Q: The target is an ArsR family transcriptional regulator: MIADQTLDIERAAGILKLLGDKTRLSMMRILSEHDCCVCEFTEIFQMSQPAISQHLRKLRDVGLVKESRRGQWIIYALNESHEYYPFVKMLLNTLPSQEEKLKELERQGKRISCE

The starting minibinder is: GPKKEFLKYLKRIDNKQAVIEAFEQIVSEAKDADDDELAKLAAKYLEKAKNSDNLGDVLREFYEEYMRQFGDPDDEDDLFAFFLYLKRFFRRRS

Co-folded model of the target and the binder:
Amino acid sequence: MIADQTLDIERAAGILKLLGDKTRLSMMRILSEHDCCVCEFTEIFQMSQPAISQHLRKLRDVGLVKESRRGQWIIYALNESHEYYPFVKMLLNTLPSQEEKLKELERQGKRISCE
Amino acid sequence: GPKKEFLKYLKRIDNKQAVIEAFEQIVSEAKDADDDELAKLAAKYLEKAKNSDNLGDVLREFYEEYMRQFGDPDDEDDLFAFFLYLKRFFRRRS
Repeated sequence: MIADQTLDIERAAGILKLLGDKTRLSMMRILSEHDCCVCEFTEIFQMSQPAISQHLRKLRDVGLVKESRRGQWIIYALNESHEYYPFVKMLLNTLPSQEEKLKELERQGKRISCE
Repeated sequence: GPKKEFLKYLKRIDNKQAVIEAFEQIVSEAKDADDDELAKLAAKYLEKAKNSDNLGDVLREFYEEYMRQFGDPDDEDDLFAFFLYLKRFFRRRS
């Protein structure tokens, strides 16, 4: 299958349904600009960690995000190898930048180094 | 090394209503996200919190069950994430 030319209808519907959640869509937009950890998302969204972690798990389970360990932190990033990545990236690029939210965390001393 | 500090933090959570509100928030957030499994788990521990005088045990049990269902309970990073959950969730109240 040539992933960049067509999407399977059931998979595309599943991805759109998953991204139809405002929190998950905003998370993806943030990740399109910067890698983040769970605690940064809890601060940005003012949500509980269990709920944030579940949103990220759902995105990871379909392969849209990937995680890596950096010391004590689990860092999330977009999975640029996903066959639907060009479609998702195009959608995300139509959304307002979220850079100011990360800059606000930095001003508060709450930005986590992803080293 | 700081398991003692973690346990001391749990003891500083001395407001039953705050713990109940925390679980209510998790239930609400899970329902808004159509996350039936998290909503069910959080609702279970909401009821346990209402009926327990040992809220530290309720929070520990919730963390262990959450990690068993969704995470890796043997991972030290998961313990640290749980500690951050408690600090951030109750930060405004303590």

A: All structures and binding outcomes discussed here are computed predictions, not measurements.

Q: The first design changes binder aspartate 77 to alanine. Asp77 lies against target Arg69 and Gln72, forming a salt bridge with the arginine. Do the two versions bind about equally?

A: No, the variant is predicted to bind worse. It has no reliable pose, probably because those contacts go with nothing to replace them. The starting design remains the parent.

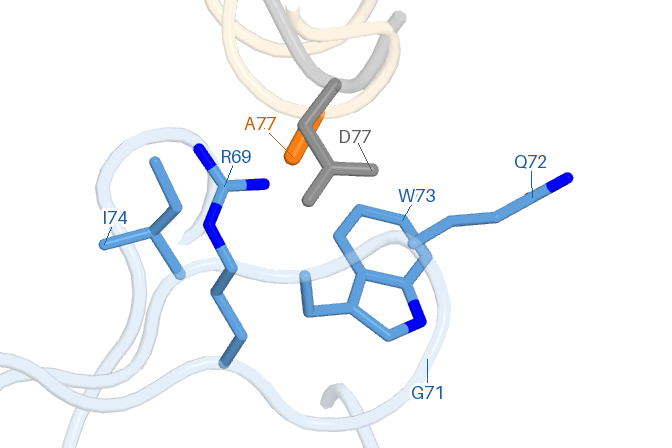
Aspartate 77 (gray) to alanine (orange), overlaid on the parent's pose near target Arg69 and Gln72 (blue). These views use one predicted model apiece and draw its polar contacts as dashes; some don't hold up in repeat predictions, and the text doesn't count them.

Q: Binder Tyr85 rests on target Ser48, Gln49 and Pro50. Is tyrosine 85 to phenylalanine better, worse or a tie?

A: Worse, by prediction. Its placement is uncertain, but this site may prefer a ring with more reach or some polarity.

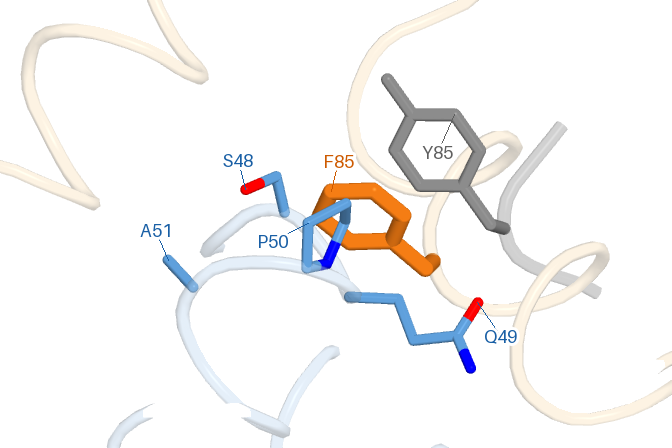
Tyrosine 85 to phenylalanine, overlaid on the parent's pose near target Ser48, Gln49 and Pro50.

Q: Binder Ala81 grazes target Gln49. True or false: alanine 81 to aspartate boosts affinity.

A: False; predicted affinity goes down. No dependable pose emerges. A charge may be hard to accommodate in this spot.

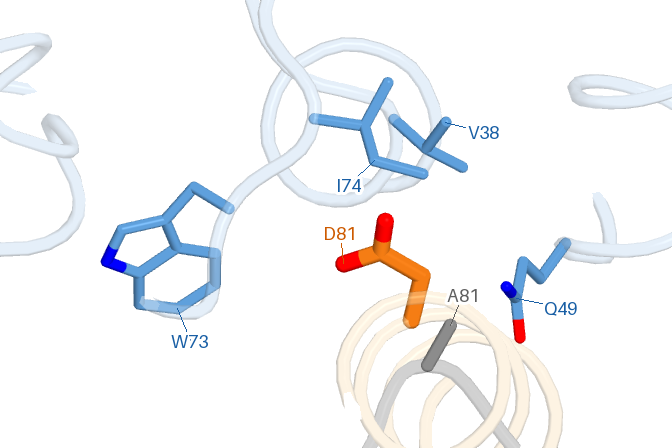
Alanine 81 to aspartate, overlaid on the parent's pose near target Val38, Gln49 and Ile74.

Q: At those same two sites, does alanine 81 to phenylalanine with tyrosine 85 to phenylalanine hold the target more tightly?

A: Seemingly not; the modelled grip loosens, and the pose is unclear. The change at 85 already hurts alone, so the effect of Phe81 is unknown.

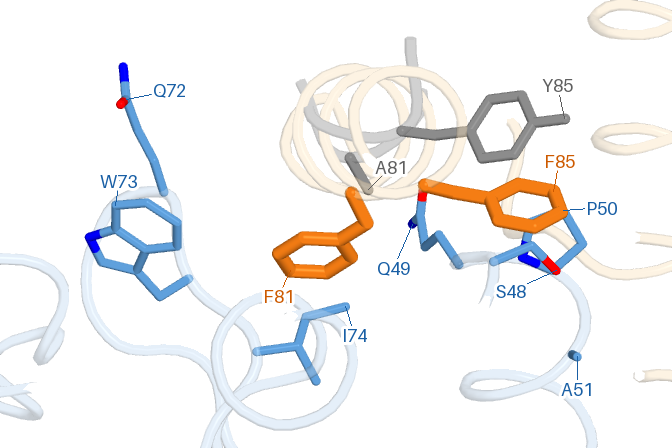
Alanine 81 and tyrosine 85 to phenylalanine, overlaid on the parent's pose near target Gln49, Pro50 and Trp73.

Q: Back beside target Arg69 and Gln72, could aspartate 77 to phenylalanine give a tighter hold?

A: Yes, a far tighter predicted hold, and this becomes the parent. Phe77 covers both residues and reaches target Ile74, suggesting that broad packing can outweigh the old salt bridge. Elsewhere, binder Tyr66 meets target Gln54 and binder Asp78 pairs with target Arg57, although binder Arg92 nears the like charge of target Lys110.

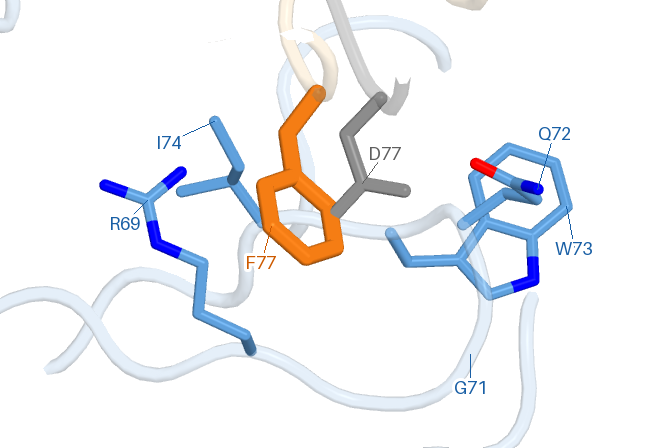
Aspartate 77 to phenylalanine, with target Arg69, Gln72 and Ile74.

Q: Binder Phe62 sits on target Pro50. Claim: phenylalanine 62 to isoleucine binds about as well as the parent. True or false?

A: False; computed binding is far worse. Ile62 makes no lasting contact, likely being too short to reach the proline. Binder Asp78 also loses its salt bridge, and binder Arg88 its packing against target Glu43.

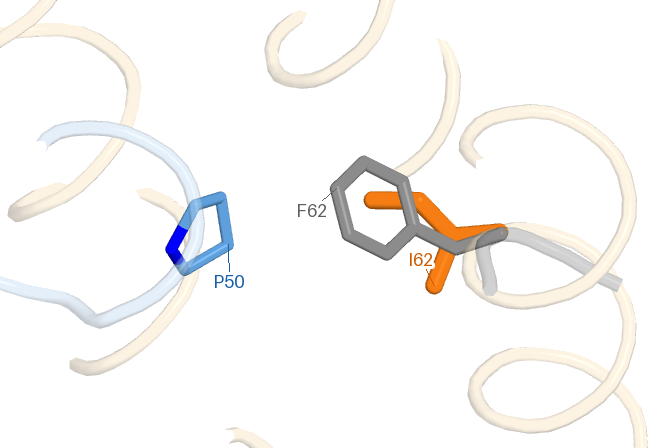
Phenylalanine 62 to isoleucine, with target Pro50.

Q: Binder Tyr66 touches target Pro50, Gln54 and Arg57, hydrogen bonding to the proline's backbone and the arginine. Binder Arg93 has no stable target partner. How would you tag tyrosine 66 to phenylalanine with arginine 93 to asparagine: better, worse or tie?

A: Worse in the prediction. Phe66 still touches target Pro50 and Gln54, but both hydrogen bonds go, as do the links from binder Phe70 and Asp78 to target Arg57. The missing hydroxyl is the likelier cause, though neither change is tested alone.

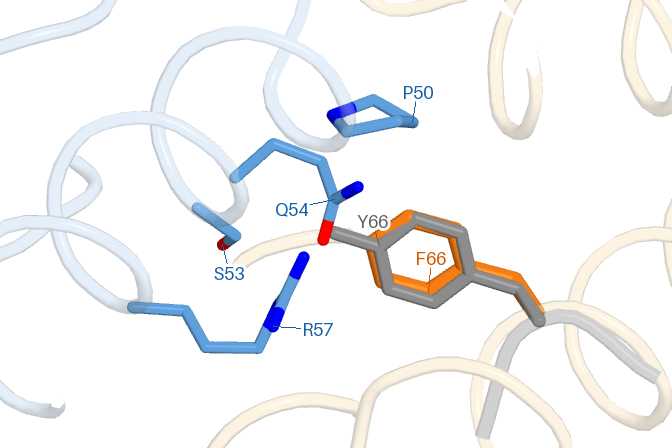
Tyrosine 66 to phenylalanine, with target Pro50, Gln54 and Arg57.

Q: Binder Phe70 leans on target Gln54, and its backbone hydrogen bonds to target Arg57. True or false: phenylalanine 70 to histidine raises affinity.

A: False; expected affinity falls sharply. There is no trustworthy pose, but a smaller, more polar ring may pack poorly here.

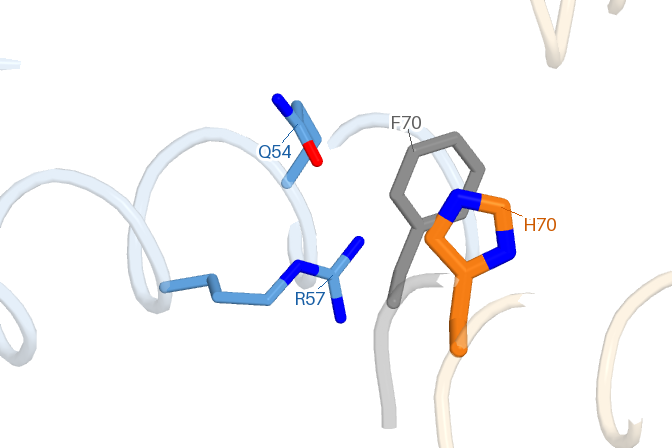
Phenylalanine 70 to histidine, with target Gln54 and Arg57.

Q: Does phenylalanine 70 to leucine grip more tightly than the parent?

A: Seemingly not; its predicted grip loosens. The Leu70 backbone hydrogen bonds to target Gln54 and Arg57, and that glutamine swaps a hydrogen bond from binder Asp35 to Tyr66. These apparently cannot replace the ring's packing.

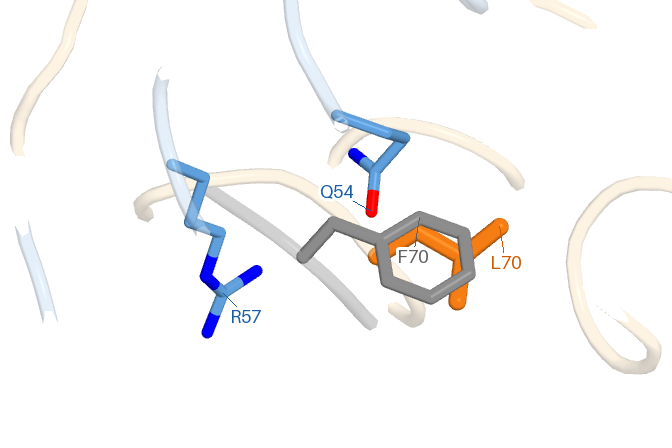
Phenylalanine 70 to leucine, with target Gln54 and Arg57.

Q: Binder Arg88 lies against target Glu43 in a salt bridge. Could arginine 88 to tryptophan tighten the hold?

A: No, the modelled hold is looser. Trp88 settles against target Gln46 instead, which probably fails to make up for the lost polar contact.

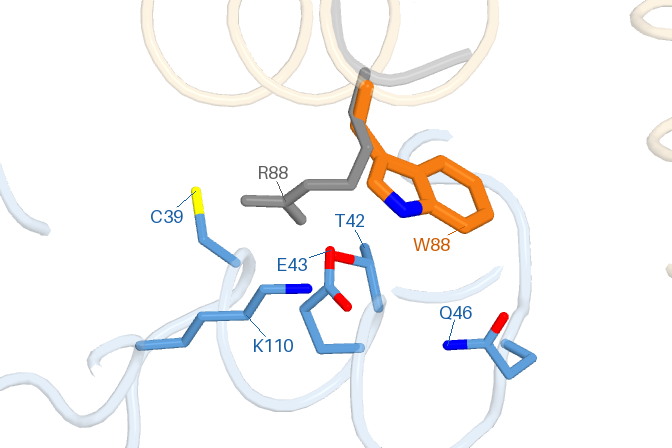
Arginine 88 to tryptophan, with target Glu43 and Gln46.

Q: In the current parent, Tyr85 contacts target Ser48 and Gln49. Claim: tyrosine 85 to tryptophan leaves binding about equal. True or false?

A: False; it is predicted to bind better and becomes the parent. Trp85 spans target Ser48, Gln49 and Pro50, and binder Arg88 gains packing with target Lys110. The larger ring seems to outweigh the loss of links from binder Phe70 and Asp78 to target Arg57, and from binder Leu84 to target Trp73.

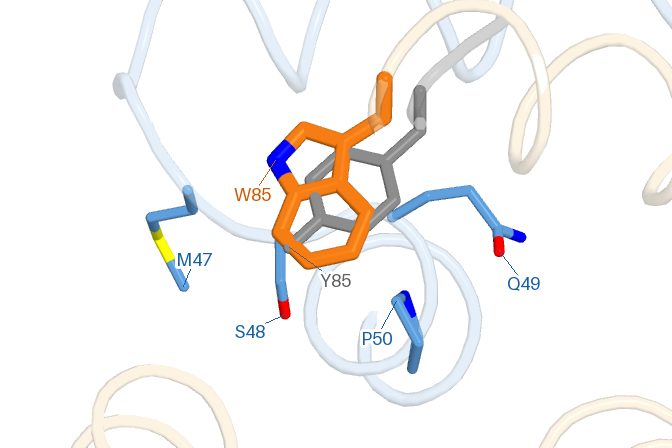
Tyrosine 85 to tryptophan, with target Ser48, Gln49 and Pro50.

Q: Binder Asp78 now only brushes target Gln49. Is aspartate 78 to alanine better, worse or a tie?

A: A predicted tie, so the parent stays. Ala78 just skims target Gln49 and Ile74. The aspartate apparently adds little in this parent.

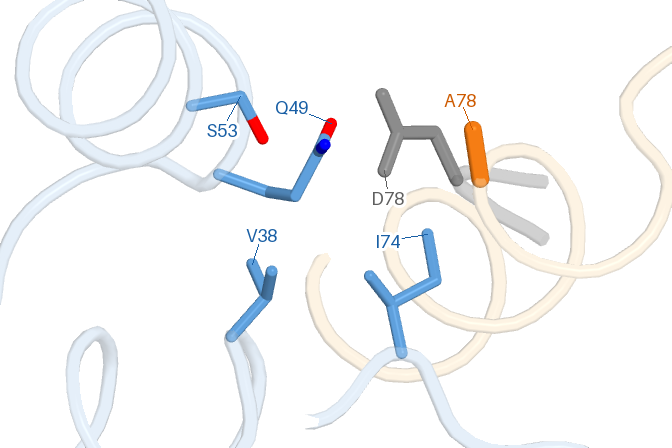
Aspartate 78 to alanine, with target Gln49 and Ile74.

Q: Binder Arg88 pairs with target Glu43 but also touches the target's positive Lys110. True or false: arginine 88 to glutamine boosts affinity.

A: False; computed affinity stays level, and the change is not kept. Gln88 hydrogen bonds to target Glu43, and binder Leu84 regains target Trp73. A neutral partner may suffice, especially as it avoids repelling the lysine.

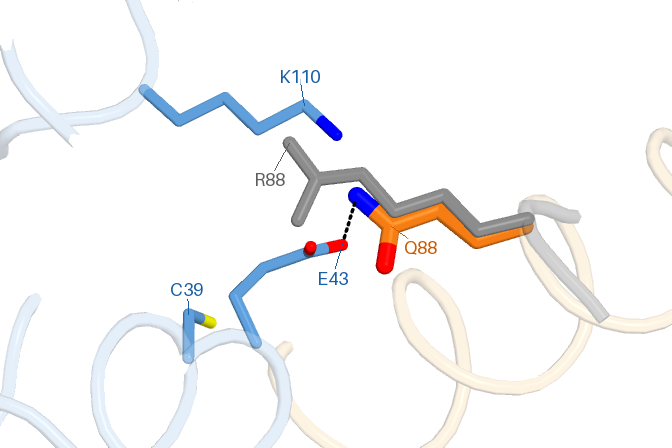
Arginine 88 to glutamine, with target Glu43 and Lys110.

Q: Binder Phe80 rests against target Gln72 and Trp73. Does phenylalanine 80 to histidine hold on more tightly?

A: Seemingly not; the predicted grip is similar, and the parent stays. Binder His80 keeps target Trp73, which binder Leu84 also touches again, perhaps offsetting the lost glutamine contact.

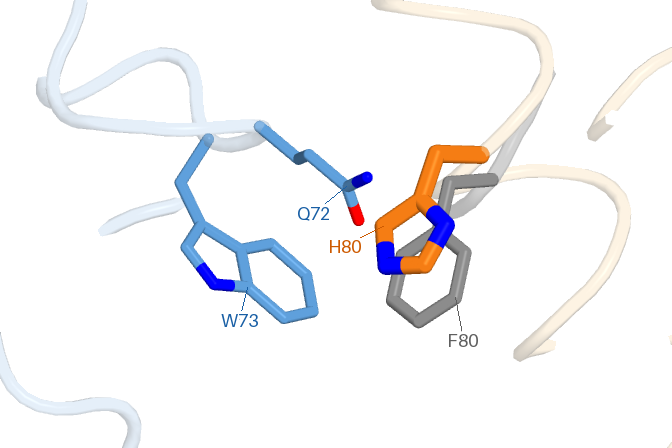
Phenylalanine 80 to histidine, with target Gln72 and Trp73.

Q: Binder Ala33 lightly touches target Asp21, His55 and Lys58. Could alanine 33 to glutamate strengthen the hold?

A: No, the modelled hold is far looser. Glu33 finds no stable partner, binder Ile26 loses target Ser48, and binder Leu38 loses target Ala51 and Gln54. A longer, charged side chain may push these surfaces apart.

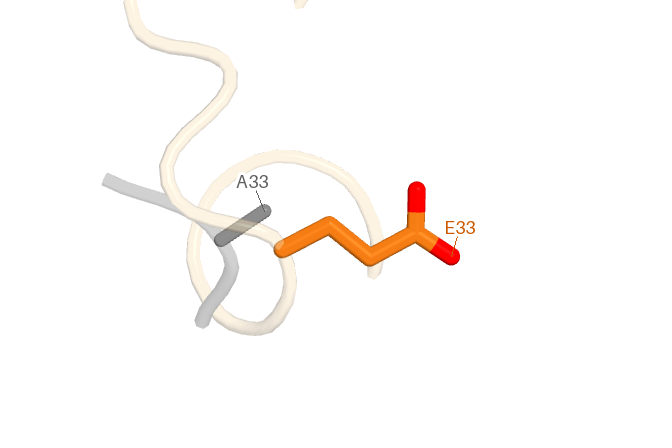
Alanine 33 to glutamate, with the parent overlaid on the variant's pose.

Q: Binder Phe77 covers target Arg69, Gly71, Gln72 and Ile74, while binder Asp78 grazes target Gln49. Claim: phenylalanine 77 to alanine with aspartate 78 to glutamate binds about like the parent. True or false?

A: False; predicted binding improves, and both changes are kept. Ala77 retains only target Ile74, but Glu78 hydrogen bonds to target Gln49 and Ser53 and forms a salt bridge with target Arg57. Binder Tyr66 and Phe70 also bond to that arginine, while binder Ile26 and Leu38 lose target Pro50 and Gln54, respectively. Glutamate's extra reach plausibly helps, but neither change can be credited alone.

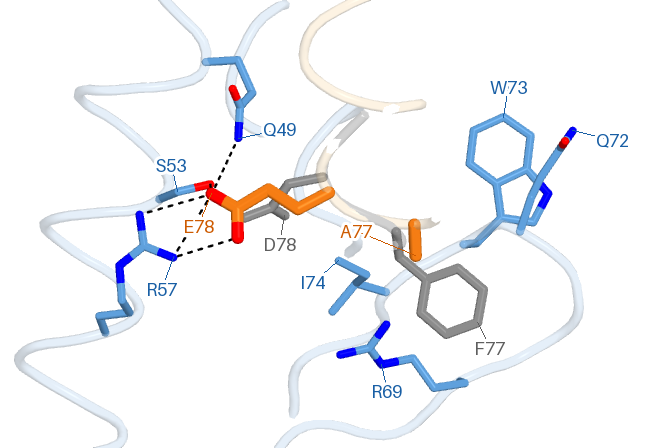
Phenylalanine 77 to alanine and aspartate 78 to glutamate, with target Gln49, Ser53, Arg57 and Ile74.

Q: Which design ranks highest overall?

A: That one, which differs from the start by Ala77, Glu78 and Trp85 and is predicted to bind far better, with a confidently modelled interface: GPKKEFLKYLKRIDNKQAVIEAFEQIVSEAKDADDDELAKLAAKYLEKAKNSDNLGDVLREFYEEYMRQFGDPDDEAELFAFFLWLKRFFRRRS

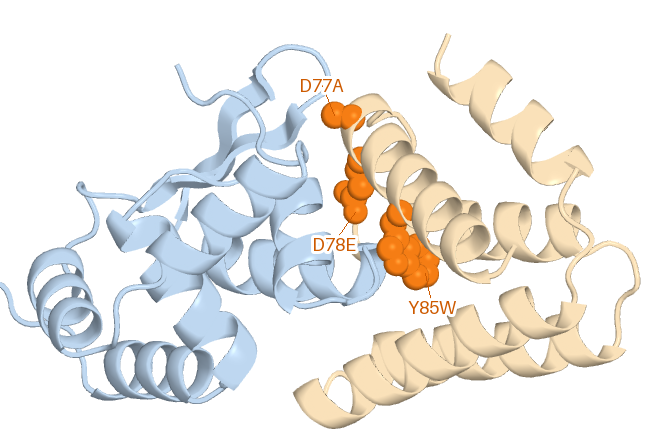
The final complex, with the target pale blue, the binder pale orange and side chains that differ from the start as orange spheres.

Q: What does this target want from a binder?

A: The predictions favor aromatic packing along the target from Ser48 to Gln54, supplied by binder Phe62, Tyr66, Phe70 and Trp85. Polar contacts surround it: Glu78 reaches target Gln49, Ser53 and Arg57, and either arginine or glutamine at 88 serves target Glu43. Binder Glu29, Asp35 and Asp75 engage target Ser48, Lys58 and Arg69, respectively, though none is varied.

Binder position 80 accepts phenylalanine or histidine. Position 77 depends on context: phenylalanine beats aspartate and alanine in the starting design, yet alanine does well alongside Glu78 and Trp85. The predictions disfavor acidic replacements for binder Ala33 and Ala81, smaller side chains at 62 and 70, phenylalanine at 85, tryptophan at 88 and, probably, removing the Tyr66 hydroxyl.